Client: The target is a DNA-binding Lrp family transcriptional regulator from Phyllobacterium, possibly a single domain of it.

Target sequence: MKPVFLQLQCAPGKTYEVAKTLFEREIVSELYSTSGEFDLLAKIYIPEDQDIGKFININVLDIAGIARSLTTLTFTAF

Starting nanobody, numbered sequentially along the chain: QVQLVESGGGSVQAGGSLRLSCAASGSISSDSTMGWYRQAPGKQRELVAAISSNEYIFYADFVKGRFTISRDNAKNTVYLQMNSLKPEDTAVYYCKARDFAGASSYEEGNYWGQGTQVTVSS

Co-folded model of the target and the binder:
């Protein structure tokens, strides 16, 4: 599978509930609490035969408490 | 060819403590999530605690601060320190690992231990 990184901005007081749901769905390999505009940074693996935007919308962005997201794609490291 | 080997189960009186260990033998990536599930007789298997590859931690609501999960990435080992045990904690405890980097789909890279019995008597 291919990794992508999501930055998630959560509604006030909802960050832990969002993190719980991500873990319960068993879709995150790494998760960080972050400062600034975003509250969470998540590493999500996506099957290579699937549309990235559709996968994220279906499996992540339906979680209650997410206000905004930013997806960062990754490429082969040097 | 990953095998999970559990240890530390046993019998204890209510209020007691046990420490479970689970070591992965074979090749598991550092980009894996590890955790513990439990199953009591006649009940569904339920998630107890999980820890991500970067050590972000989740606990089920029933844990209520009594259990602590940790991992040693150098040894591919996950631990569950169980304190203030109650009779309702009696179950078989299963270690689980999910290896994301080595899998081509979510149906792959799932590894389960054989389970270790925890019995808490009143």
């Amino acid at each position: 599978m291919k990794p992508v990184f999501l930055q998630l901005q959560c509604a006030p007081g909802k960050t832990y509930e969002v993190a719980k749901t991500l873990f319960e769905r068993e879709i995150v390999s790494e998760l960080y609490s972050t400062s600034g505009e975003f509250d969470l940074l998540a590493k999500i693996y996506i099957p290579e035969d699937q549309d990235i935007g559709k996968f994220i919308n279906i499996n992540v962005l339906d979680i209650a408490g997410i206000a905004r997201s930013l997806t960062t794609l990754t490429f082969t490291a040097f | 060819q990953v095998q999970l080997v559990e240890s530390g189960g046993g019998s204890v009186q209510a209020g007691g403590s046990l420490r479970l260990s689970c070591a992965a033998s074979g090749s598991i990536s550092s980009d894996s999530t590890m955790g513990w599930y439990r199953q009591a007789p006649g009940k569904q298997r339920e998630l107890v605690a999980a820890i991500s590859s970067n050590e972000y931690i989740f606990y089920a609501d029933f844990v209520k601060g009594r259990f602590t999960i940790s991992r040693d990435n150098a040894k591919n080992t996950v631990y569950l320190q169980m304190n203030s045990l109650k009779p309702e904690d009696t179950a078989v405890y299963y270690c689980k690992a999910r290896d994301f980097a080595g899998a081509s789909s979510y149906e792959e890279g799932n590894y389960w231990g054989q389970g270790t019995q925890v019995t808490v008597s009143s």

Consultant: All structures and binding changes here are computed from predicted interfaces, not measured.

Client: The first trial is A103S. In the binder's CDR3, Ala103 forms a backbone-to-backbone hydrogen bond with the target's Met1. What does serine do?

Consultant: The ranking stays about level, so alanine remains. Ser103 makes the same bond, which probably depends little on the side chain.

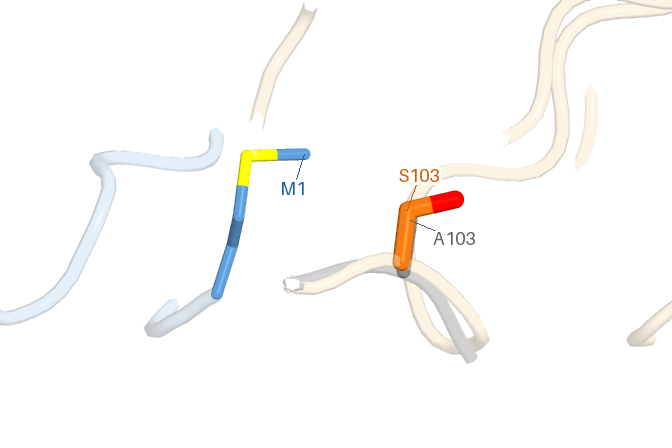
A103S beside target Met1, with the old side chain gray, the new one orange and target residues blue. Throughout, dashed lines are the polar contacts of just the one model drawn; some don't hold up in repeat predictions, and the text doesn't count them.

Client: What about S32N in CDR1, where Ser32 has no consistent contact with the target?

Consultant: The modelled interface is essentially unchanged, and serine stays. Asn32 finds no lasting partner either.

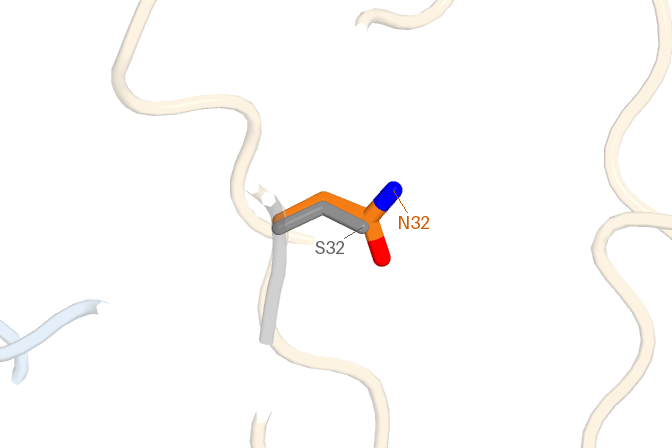
S32N, with no target residue near enough to draw.

Client: Next is D31Q. Binder Asp31 hydrogen-bonds to target Ser29 and Tyr45, rests against Tyr45 and forms a salt bridge with Lys43, with Glu30 close by.

Consultant: This is predicted to stabilize the complex and becomes the best design so far. Gln31 hydrogen-bonds to Ser29, Glu30 and Lys43 and still lies against Tyr45. A neutral amide can partner both acids and bases, so relieving the repulsion from Glu30 probably outweighs losing the salt bridge.

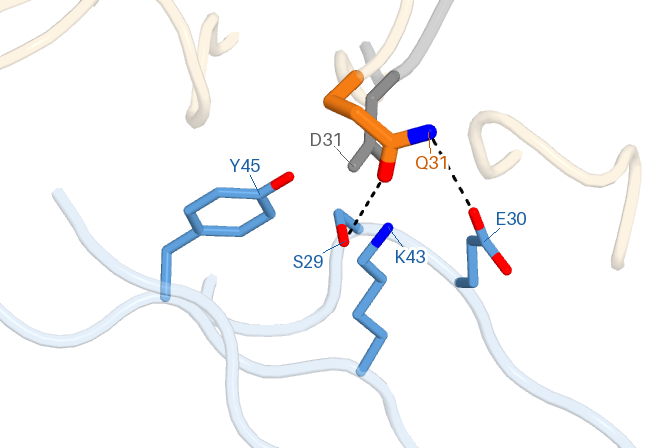
D31Q among target Ser29, Glu30, Lys43 and Tyr45.

Client: With Gln31 in place, how does S52F+Y56I fare? In CDR2, Ser52 touches the target's helical Phe23, and Tyr56 lies against Phe23, Leu31 and Tyr32.

Consultant: It ranks far worse and is dropped. Phe52 reaches target Phe23, Val28 and Leu31, but Ile56 only grazes Leu31, and binder Thr33 and Arg98 lose hydrogen bonds to the target backbone. Crowding at 52 or the missing ring at 56 could be responsible.

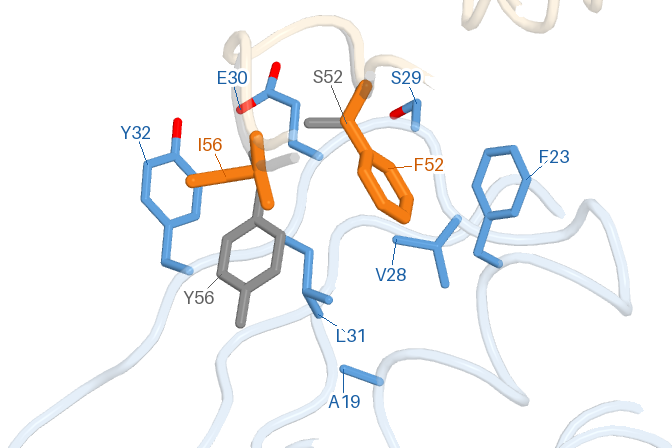
S52F+Y56I near target Phe23, Val28, Leu31 and Tyr32.

Client: And S53T+Y56F? Binder Ser53 hydrogen-bonds to the backbone of target Ser29 through both its backbone and its side chain, and Tyr56 has the contacts just described.

Consultant: The modelled interface deteriorates, so neither is kept. Thr53 retains the Ser29 bonds, while Phe56 holds target Phe23 and Leu31 but loses Tyr32. Binder Thr33 also loses its bond to target Val28. This pair alone cannot show which mutation is costly.

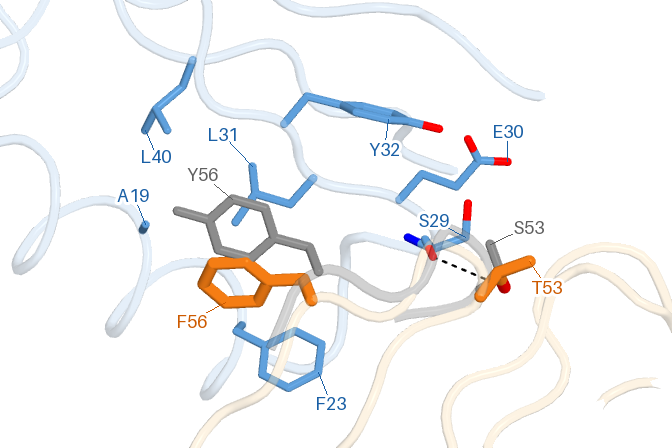
S53T+Y56F near target Phe23, Ser29, Leu31 and Tyr32.

Client: What happens with S52D, replacing the serine that sits against target Phe23?

Consultant: It is predicted to destabilize the complex severely and is set aside. No reliable binding arrangement emerges, so there are no new contacts to interpret. Plausibly, a carboxylate is expensive to bury beside an aromatic ring.

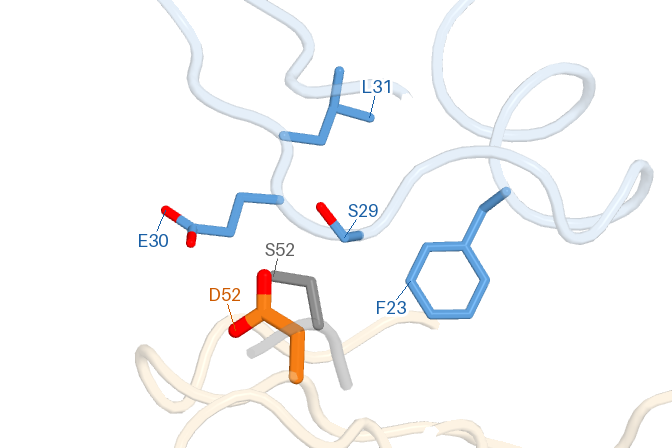
S52D near target Phe23, Ser29, Glu30 and Leu31.

Client: Consider S53Y+N54Y. Ser53 bonds to target Ser29, while binder Asn54 touches Glu30 and Tyr32 and hydrogen-bonds to the Leu31 backbone.

Consultant: The pair ranks much worse and is discarded. Again, the binder cannot be placed with confidence. The original small polar residues follow the backbone of a target strand, where bulky rings may not fit, though neither mutation can be singled out.

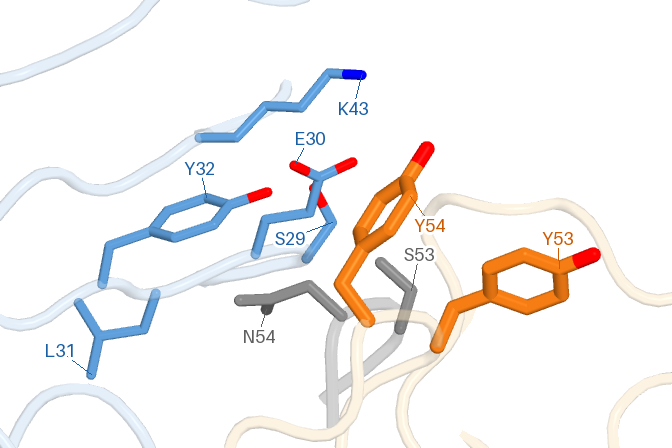
S53Y+N54Y laid onto the earlier design's pose, near target Ser29, Glu30, Leu31 and Tyr32.

Client: How about S53T alone, at that same contact with target Ser29?

Consultant: By itself it ranks worse, so serine stays. Thr53 only brushes target Ser29 and Glu30, and binder Gln31 loses its bond to Lys43. The extra methyl may disturb the close fit against the strand. Since the Ser29 bonds survive in S53T+Y56F, their loss cannot explain both results.

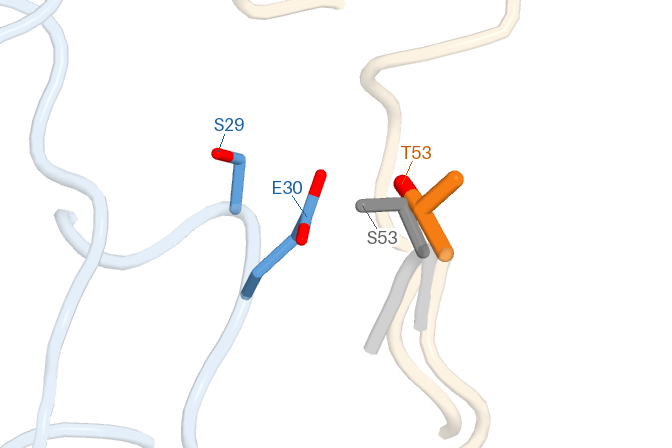
S53T beside target Ser29 and Glu30.

Client: Now S105D+N110L in CDR3. Ser105 lightly touches target Met1 and Pro47, and Asn110 just reaches Glu26.

Consultant: The modelled interface improves, and the best design so far now carries both alongside Gln31. Asp105 remains peripheral, and Leu110 has no consistent target contact. Binder Gln31 gains packing against target Ser29, while binder Thr33 and Tyr37 lose hydrogen bonds. The contacts do not explain the gain, and neither mutation can take individual credit.

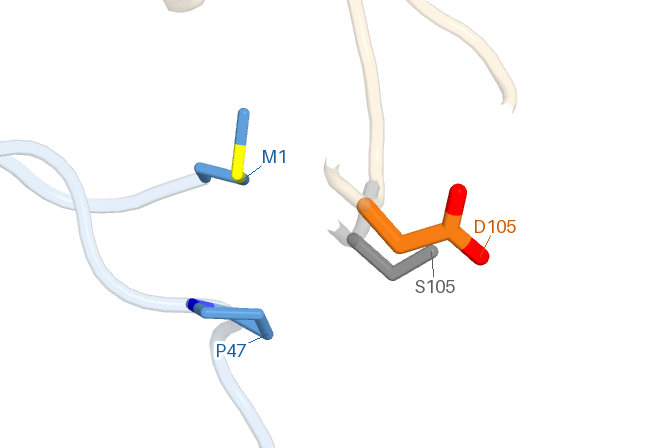
S105D, from the S105D+N110L pair, near target Met1 and Pro47.

Client: What does R98Y do? Arg98 in CDR3 lies against the target's loop residue Glu26 and forms a salt bridge with it.

Consultant: A large destabilization is predicted, so arginine is retained. Tyr98 touches target Glu26 and Val28 but offers no positive charge, and binder Gln31 loses its bond to Glu30. Packing apparently cannot replace charge pairing at this position.

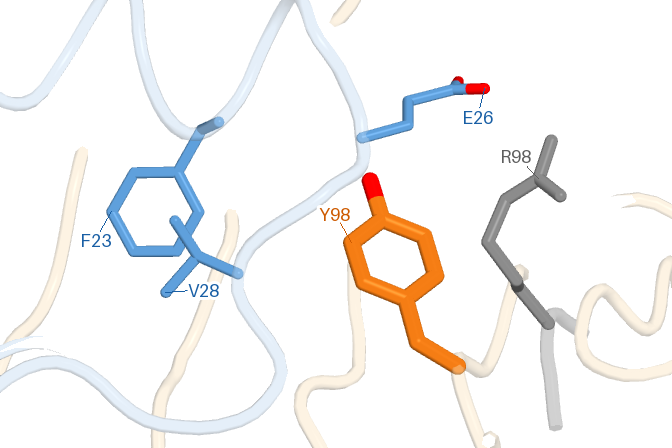
R98Y near target Phe23, Glu26 and Val28.

Client: Next, Y106P. Tyr106 in CDR3 nestles among target Met1, Ile27, Pro47 and Phe55 and hydrogen-bonds to the Tyr45 backbone.

Consultant: This ranks worse and is not carried forward. Pro106 touches only Pro47, and binder Arg98 loses its salt bridge to target Glu26. Proline probably lacks the reach to cover this largely hydrophobic patch, and it has no hydroxyl to offer.

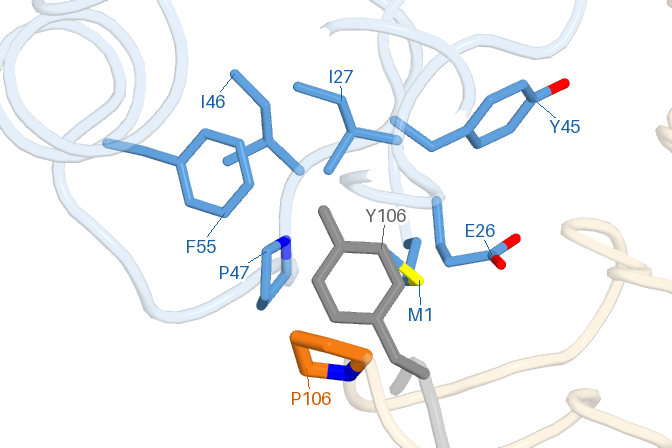
Y106P near target Met1, Ile27, Tyr45, Pro47 and Phe55.

Client: And N54Y+Y56P? Asn54 touches target Glu30 and Tyr32 and bonds to the Leu31 backbone, while Tyr56 at this stage rests on Leu31.

Consultant: The modelled interface deteriorates, and both are rejected. Tyr54 only skims Glu30, Pro56 makes no lasting contact, and binder Gln31 loses its bonds to target Ser29 and Glu30. The binder seems to loosen its hold on the strand, through either mutation or both.

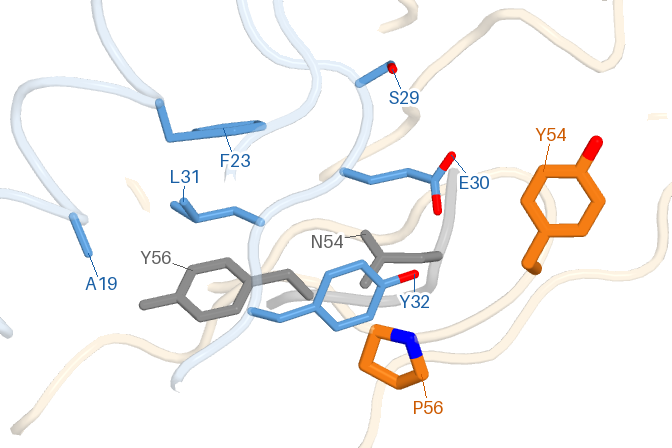
N54Y+Y56P near target Glu30, Leu31 and Tyr32.

Client: What about Y59M? Tyr59 in CDR2 makes only glancing contact with target Tyr16.

Consultant: There is little change in rank, so tyrosine stays. Met59 is just as marginal, suggesting this side chain contributes little. Elsewhere, binder Tyr37 regains its bond to target Glu26 while Arg98 loses its salt bridge, and such shifts may offset each other.

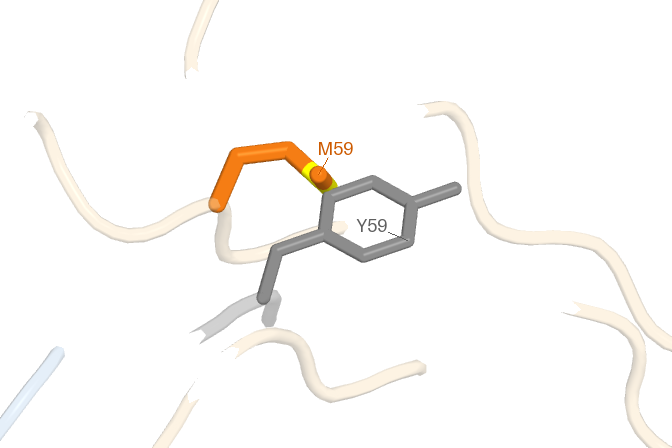
Y59M, with no target residue close enough to show.

Client: How does Y56W+Y106K compare? Tyr56 rests on target Leu31, and Tyr106 covers Met1, Ile27, Pro47 and Phe55 while bonding to the Tyr45 backbone.

Consultant: The pair is predicted to destabilize the complex and is not adopted. Trp56 spreads over target Ala19, Leu31, Tyr32 and Ser33. Lys106 bonds to the Arg25 backbone and touches Ile27, but leaves the rest of the patch. Losing the ring at 106 is a plausible cause, consistent with Y106P, though tryptophan's own effect is unknown.

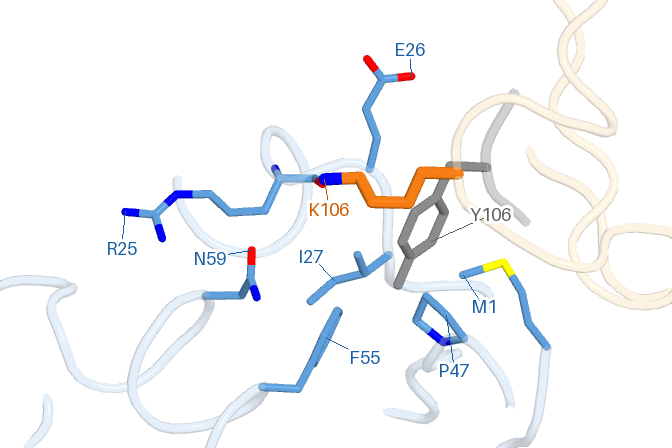
Y106K, from the Y56W+Y106K pair, near target Arg25, Ile27, Pro47 and Phe55.

Client: Consider F100Y. Phe100 in CDR3 lies across target Met1, Tyr45 and the stretch from Glu26 to Ser29.

Consultant: It ranks about the same, and phenylalanine remains. Tyr100 preserves the packing and adds hydrogen bonds to the backbone of Glu26 and Ile27. These may only repay the cost of taking its hydroxyl out of water.

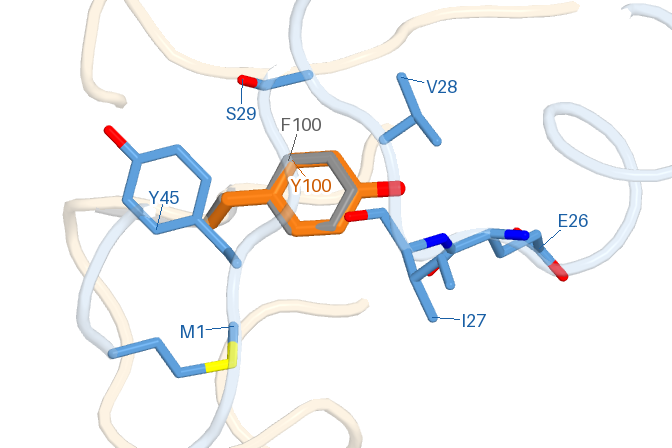
F100Y among target Met1, Glu26, Ile27, Val28, Ser29 and Tyr45.

Client: And S52T, back at the binder serine touching target Phe23?

Consultant: The modelled interface improves, and the mutation is kept. Thr52 still contacts Phe23, and binder Phe58 gains contact with target Tyr16. A methyl group probably makes a snugger fit without the bulk of phenylalanine or the charge of aspartate.

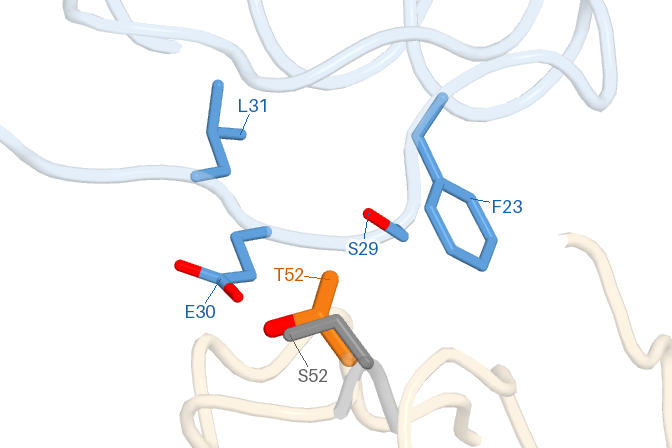
S52T near target Phe23, Ser29, Glu30 and Leu31.

Client: Which design is best overall?

Consultant: The one carrying D31Q+S52T+S105D+N110L. It ranks far better than the start and its interface is predicted with confidence, though real binding is unknown.

Final sequence: QVQLVESGGGSVQAGGSLRLSCAASGSISSQSTMGWYRQAPGKQRELVAAITSNEYIFYADFVKGRFTISRDNAKNTVYLQMNSLKPEDTAVYYCKARDFAGASDYEEGLYWGQGTQVTVSS

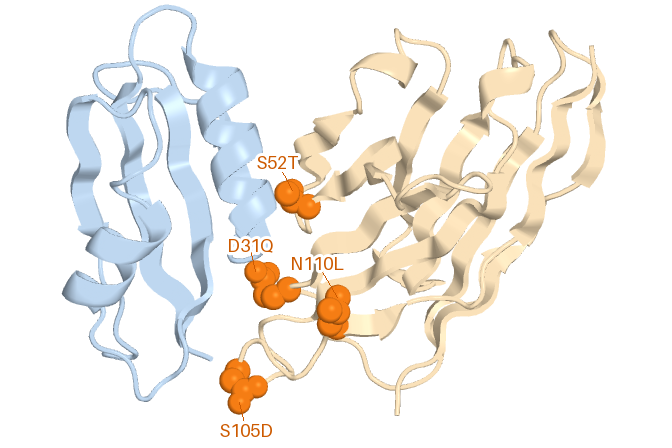
The final complex, with the target pale blue, the binder pale orange and the side chains that differ from the start as orange spheres.

Client: So what does this target want from a binder?

Consultant: Along the target strand from Ser29 to Tyr32, the predictions favor polar residues that fit closely: neutral Gln31 between target Glu30 and Lys43, with Ser53 and Asn54 bonding to the backbone. Against target Phe23, they favor a small, uncharged residue at 52, threonine above serine. Binder Tyr56 and Phe58 cover the adjoining strand and helix, although 56 is never varied alone and 58 is untested.

In CDR3, they favor a positive charge at 98, which joins binder Lys96 in pairing with target Glu26. Either phenylalanine or tyrosine suits 100, and Tyr106 suits the patch around target Ile27, Pro47 and Phe55. Asp105 and Leu110 are supported only as a pair, while binder positions 32, 59 and 103 tolerate the substitutions tried.

The predictions argue against an acid at 31 or 52, extra bulk at 53, and giving up the charge at 98 or the ring at 106. Bulky rings at 52 and 54 also warrant caution, though they appear only alongside other mutations.